The binding site on this LXG domain-containing protein from Planococcus halotolerans posed a mixed chemical problem. Helices carrying both greasy and charged side chains lay beside a short strand with exposed backbone, so a nanobody had to cover nonpolar surface while satisfying the polar groups around it. All structures and binding effects described here came from computation, and none was measured.

Target: MTGLEELNKKLSDLQSNANSISGQNSVPLNELFTRKFMESNTKGFTDISSFFDASPFVLEKQEDLNSIPADELDIYVSKNTLFNSWKEMLSKAGSEWTVKQLGL

Starting nanobody, the first running best: QVQLQESGGGLVQAGGSLRLSCAASGNISNINLMGWYRQAPGKERELVASILSDGRIKYADSVKGRFTISRDNAKNTVYLQMNSLKPEDTAVYYCAAKVFIDDPDDPTALKYRNYWGQGTQVTVSS

Predicted structure:
């Protein structure tokens, strides 16, 4: 198989993955919420673990975030960060993560 | 789903210019990043230029000062103005988009999908 044929196969595979429901990707919170992000965007926190430890929520494992009512999470975020909601906080962290992935 | 349609490729002499366009359609409200990648024969696909939803722009070092990315939000279209073209710019140019997925039932991760256009050939003759 020539290099061009391998390339065409890789391009075809990438396009197929992008068009399928299984092409969804996931970035865990500890990768998103760097020390730099937390220091710049929250009121006094340097990491996501301490941010939630200070909250009124009982979280023993990451999946416990799923049990927090969305409006309660949004209130905690709005009081302790520059953001109005968890969605906004995730989106900003995602943009910074994307910049980092581009090699900046 | 998001669909990307590229146009504007072709054959041009060294020193010339081309303008590529990429129109996005479909569920476009959560596009975080749009950009251009290129792939020359025998090489890996490389980033050429990208523009984030917050307006930040990135260029590959090899195109800085010669290429300009811009966005028309009303048309959901990004452009790549390519000036001072060189034979080494010869490649298939792909539009790409990164789309964040809002999943309020799973706040434990950021989810996203990547979308690609079909590519448009740019050939720079000496």

Residues were numbered sequentially along each chain, not by an antibody scheme. All substitutions were in the binder.

## Mutant 1: L33Y+L110G+N114D

In CDR1, L33 rested against target T98 and L102. In CDR3, L110 paired its backbone with target V27 and touched target L32, while N114 only grazed target N25. Predicted binding was far weaker with the three substitutions, and the starting design was kept.

The mutant could not be placed reliably on the target. Glycine removed the side chain that had met target L32, a plausible cost, but this mutant could not separate it from the other changes.

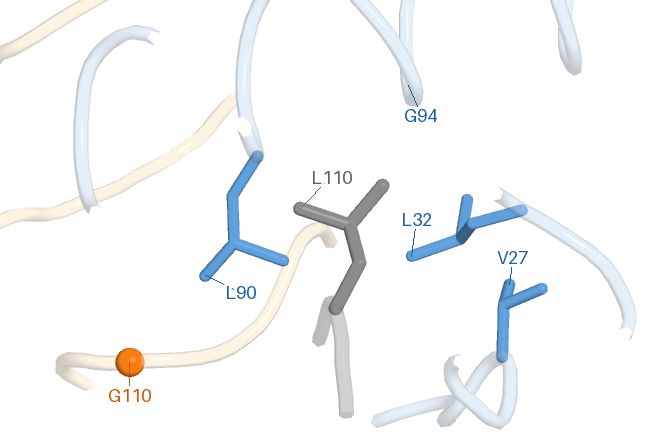
L110G overlaid on the earlier pose near target V27, L32, L90 and G94, with the old side chain gray, the new one orange and target residues blue. Here and below, any dashes link polar atoms that lie close in one sampled model; some don't hold up in repeat predictions, and the text doesn't count them.

## Mutant 2: Y112K

Y112 in CDR3 hydrogen-bonded to target N25, including backbone to backbone, and lay against target N25, V27 and W97. The lysine mutant scored far below the running best and was dropped.

No dependable binding mode emerged. A charged, flexible side chain was probably a poor match for the nonpolar surface of target V27 and W97.

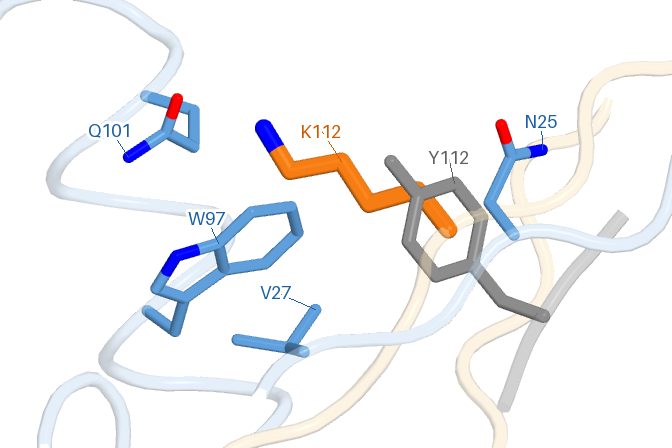
Y112K overlaid on the earlier pose, with target N25, V27, W97 and Q101.

## Mutant 3: F100S+R113T

Both positions were in CDR3, where F100 covered target G94 and R113 leaned on target Q24. This pair was expected to be a much weaker binder and was set aside.

Its placement was uncertain. A helical glycine leaves a shallow surface that a ring can cover and serine cannot, although shortening R113 could also have been responsible.

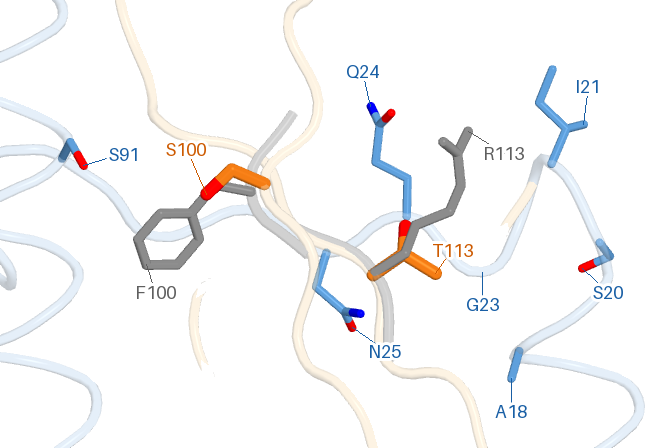
F100S and R113T overlaid on the earlier pose, with target residues including I21, Q24, N25 and S91.

## Mutant 4: N32Y

The amide of N32 in CDR1 formed hydrogen bonds with target S95 and T98. With tyrosine there, the design ranked far lower, leaving the running best unchanged.

The prediction gave no trustworthy complex. The ring was probably too bulky for a place where a compact amide had met the helix's hydroxyl groups.

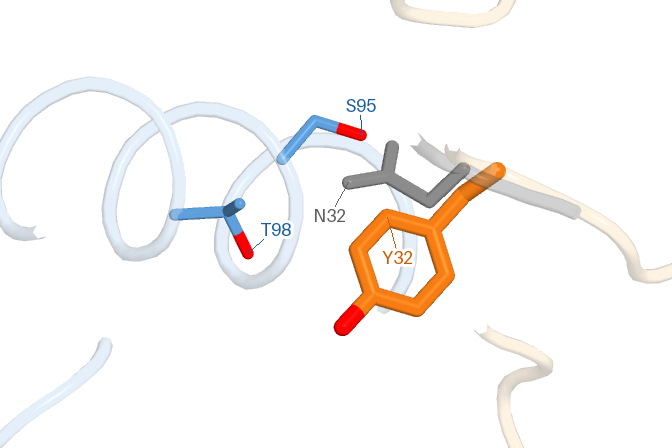
N32Y beside target S95 and T98.

## Mutant 5: P107L+N114S

P107 in CDR3 sat against target L65 and N66, and N114 brushed target N25. The double mutant was a better predicted binder and became the running best.

L107 still touched target L65, and its backbone now hydrogen-bonded to target N66. S114 only skimmed target G23. Elsewhere, binder N32 lost its bond to target T98, and binder Y112 lost one to target N25 while keeping the backbone pairing. Replacing proline frees a backbone NH and loosens a loop, which may have improved the fit, but neither substitution was tested alone.

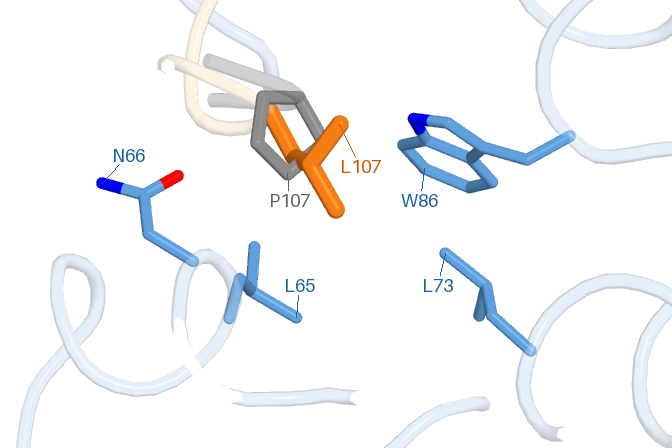
P107L among target L65, N66, L73 and W86.

## Mutant 6: K98Q

K98, near the start of CDR3, touched target T98 without a hydrogen bond. Predicted binding was stronger with glutamine, and the substitution was carried forward alongside P107L+N114S.

Q98 formed a hydrogen bond with target T98. A neutral amide likely suited this threonine better than lysine, whose charge is costly to shield from water without an acidic partner.

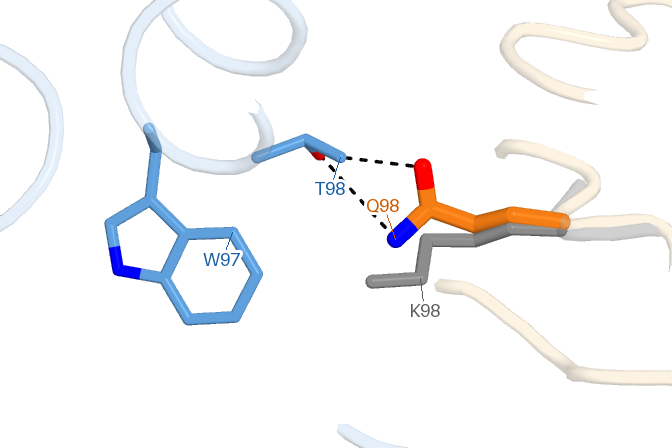
K98Q near target W97 and T98, with the old binder overlaid on the new pose.

## Mutant 7: D102W

D102 in CDR3 lay against target K87 and made a salt bridge with it. The tryptophan mutant scored about level with the running best and was not adopted.

W102 spread over target W86, K87 and L90, and binder T108 gained contact with target L65. The added nonpolar packing apparently offset the lost salt bridge.

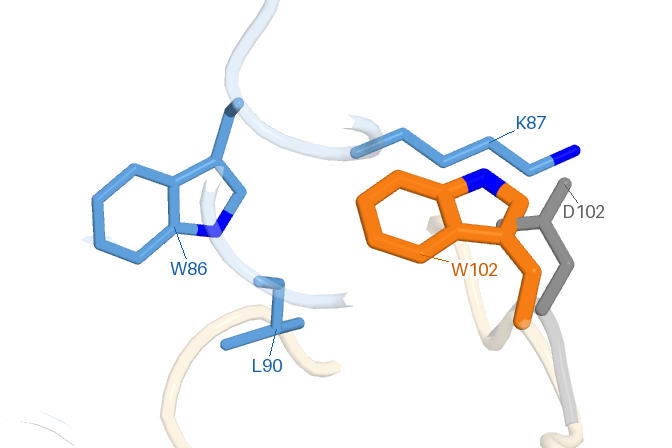
D102W with target W86, K87 and L90.

## Mutant 8: D105S

D105 in CDR3 had only glancing contact with target N66. Serine left predicted binding essentially unchanged, so aspartate stayed.

S105 was just as peripheral. This side chain probably faced mostly solvent, where its charge mattered little.

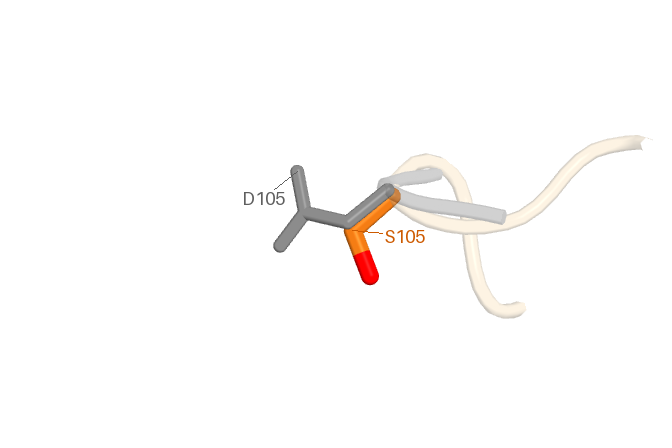
D105S, with no target residue close enough to be drawn.

## Mutant 9: Y112L

In the running best, Y112 paired its backbone with target N25 and rested on target N25, V27 and W97. The leucine mutant ranked about the same and was not kept.

L112 preserved the pairing and the contacts with target N25 and W97, but lost target V27. The pose shifted: binder A96 and S114 reached target I21, and binder K111 met target S26. Taken with Y112K, this suggested that hydrophobic character mattered more than the ring itself, though the new contacts may have compensated.

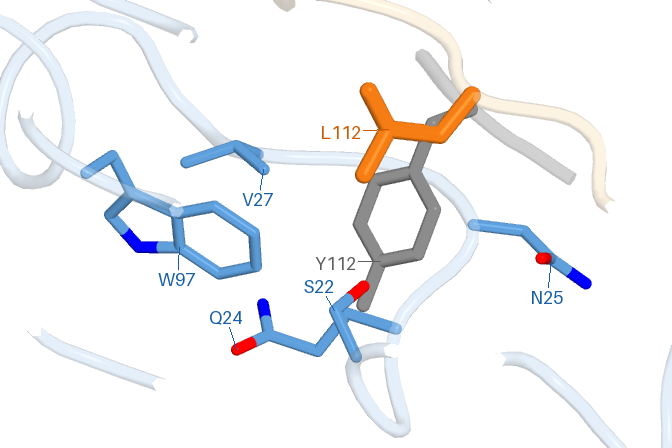
Y112L with target S22, Q24, N25, V27 and W97.

## Mutant 10: K58I+D106G+L110I

K58 in CDR2 hydrogen-bonded to the backbone of target L102 and touched target L104. In CDR3, D106 grazed target N66, while L110 paired with target V27 and contacted target L32 and L90. The combination was a much poorer predicted binder and was discarded.

I58 lost the hydrogen bond but met target V99, L102 and L104. G106 stayed marginal, and I110 kept the leucine's contacts. These contacts did not explain so large a drop. Glycine's flexibility or isoleucine's branching near the backbone may have disturbed the loop.

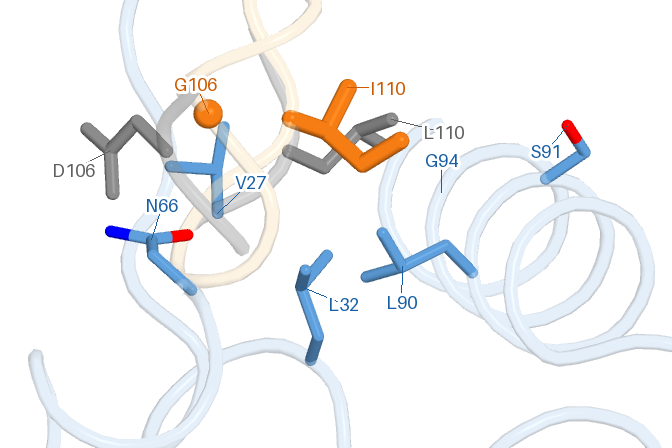
L110I and D106G with target V27, L32, N66, L90, S91 and G94.

## Mutant 11: K58Y

Here K58, bonded to the backbone of target L102 and lying against target L104, was changed alone. Predicted binding was comparable with tyrosine, and the running best stood.

Y58 kept the contact with target L104 but not the hydrogen bond. That bond therefore seemed dispensable, and its loss was unlikely to account for mutant 10 by itself.

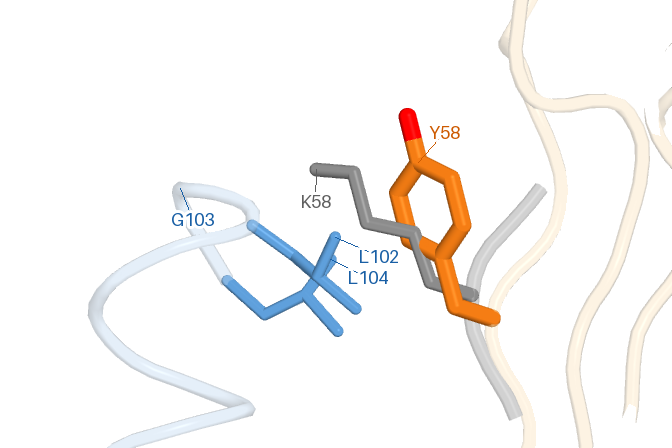
K58Y beside target L102, G103 and L104.

## Mutant 12: K58V+A109W

K58 contacted target L102 and L104, while A109 in CDR3 sat loosely by target S26 through L29 and L90. The mutant ranked far lower than the running best and went no further.

V58 touched only target L102, and W109 pressed against target S26, V27 and P28. Binder T108 gained contacts with target Q62 and L65, but binder L107 lost target L65. The indole may have displaced the loop, though valine's share was unknown.

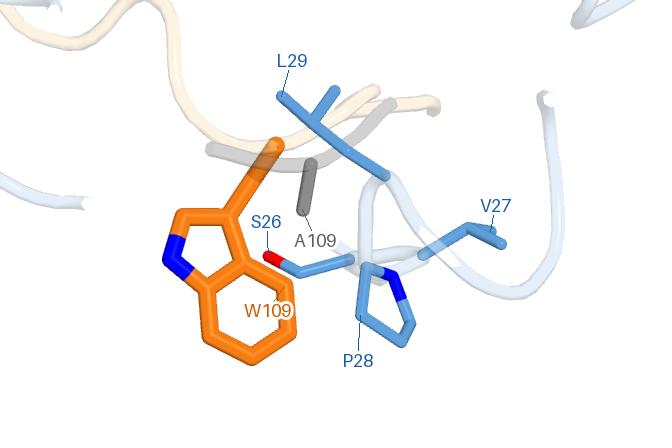
A109W along target S26, V27, P28 and L29.

## Mutant 13: L110G

This substitution from mutant 1 was now made alone, at a leucine that paired with target V27 and touched target L32 and L90. Predicted binding was far weaker, and leucine was retained.

G110 kept the backbone pairing but lost the side-chain packing. Gains elsewhere, including binder F100 reaching target L32 and a salt bridge from binder D54 to target K92, did not compensate. The position appeared to need a side chain to fill the space by target L32, and perhaps to steady the loop.

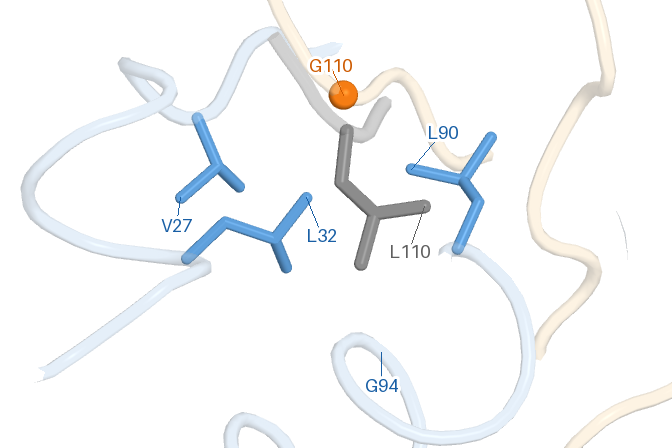
L110G with target V27, L32, L90 and G94.

## Mutant 14: N32P+F100W+L107M

N32 hydrogen-bonded to target S95 and T98, and F100 covered target S91 and G94. L107 touched target L65 and W86, with a backbone bond to target N66. Together the substitutions scored far below the running best and were rejected.

P32 made no lasting contact, and W100 kept only target G94. M107 exchanged target W86 for target L73, and binder Q98 lost its bond to target T98. Losing the polar links to the helix was a likely cost, consistent with N32Y, although it was not isolated here.

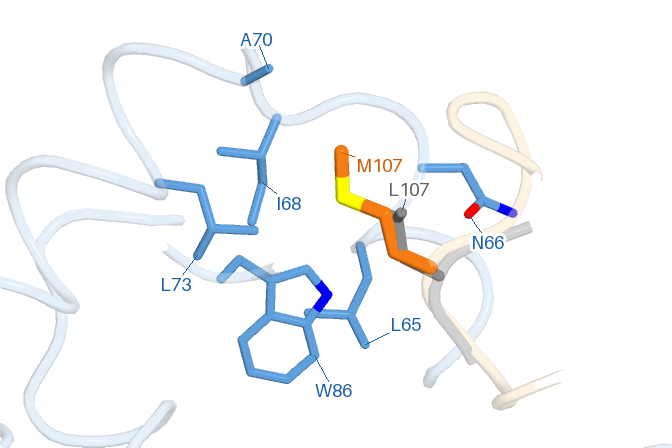
L107M with target L65, N66, I68, A70, L73 and W86.

## Mutant 15: S50V+L110Q+S114N

S50 in CDR2 and S114 in CDR3 made only faint contact with target L102 and L14, respectively. L110 paired with target V27 and lay against target L32 and L90. This mutant was expected to be a stronger binder and became the running best.

Q110 kept the pairing and target L32, gave up target L90, and added a hydrogen bond to the backbone of target S91. The restored N114 settled against target L14, while V50 stayed marginal. Binder F100, L107 and T108 gained contacts, and binder L52 lost target V99. Glutamine plausibly filled the space that glycine had left empty while adding a polar link, but the gain belonged to the set as a whole.

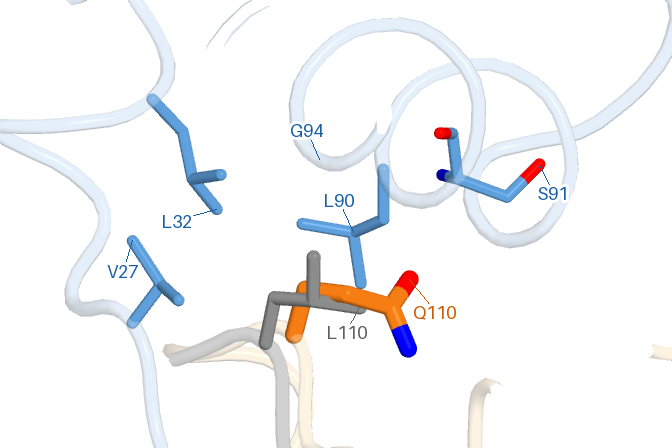
L110Q with target V27, L32, L90, S91 and G94.

## Mutant 16: Q98R+A109P+N114Y

Within CDR3, Q98 hydrogen-bonded to target T98, A109 lay loosely along the target strand, and N114 touched target L14. The triple mutant was a far poorer predicted binder and was not carried forward.

R98 still bonded to target T98, and P109 met target L29 and Q62. Y114 left target L14 and merely brushed target S22, while binder N32 lost target S95. The returning charge at 98, a stiffer loop or the lost contacts could each have contributed.

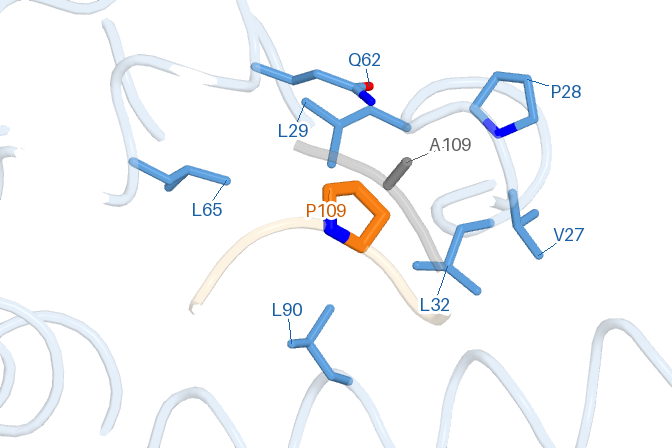
A109P with target V27, P28, L29, L32, Q62, L65 and L90.

## The resulting design and what the predictions favored

Mutant 15 was the overall best. It differed from the start by S50V+K98Q+P107L+L110Q, ranked far higher in predicted binding and had a confidently modelled interface.

Final nanobody: QVQLQESGGGLVQAGGSLRLSCAASGNISNINLMGWYRQAPGKERELVAVILSDGRIKYADSVKGRFTISRDNAKNTVYLQMNSLKPEDTAVYYCAAQVFIDDPDDLTAQKYRNYWGQGTQVTVSS

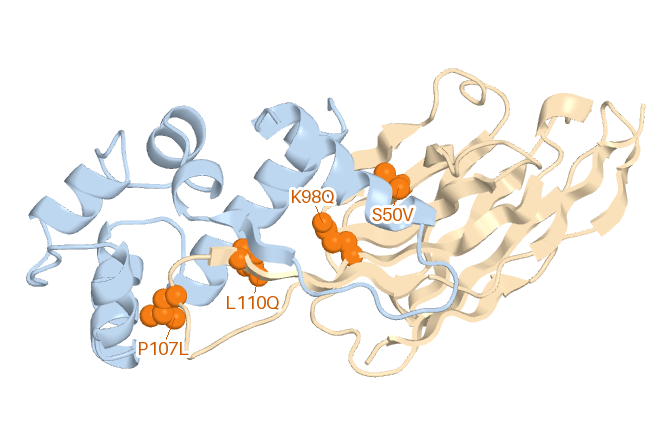
The final complex, with the target pale blue, the binder pale orange and the side chains that differ from the start as orange spheres.

The predictions favored a CDR3 that paired its backbone with the target strand, through binder 110 with target V27 and binder 112 with target N25. Position 112 did best with a hydrophobic side chain, tyrosine or leucine, against target W97. Position 110 needed enough length to reach target L32, and both leucine and glutamine appeared in leading designs.

Along the target helix, the predictions favored neutral amides: binder N32 by target S95 and binder Q98 by target T98. Binder F100 over target G94 and binder L107 by target L65 and W86 supplied nonpolar cover, although both were varied only in combinations. Binder 58, 102 and 105 each tolerated a very different residue with no predicted gain.

The clearest substitutions to avoid were tyrosine at binder 32, glycine at 110 and lysine at 112. Tryptophan or proline at 109 and isoleucine or valine at 58 were suspect, but only as parts of poorly ranked combinations.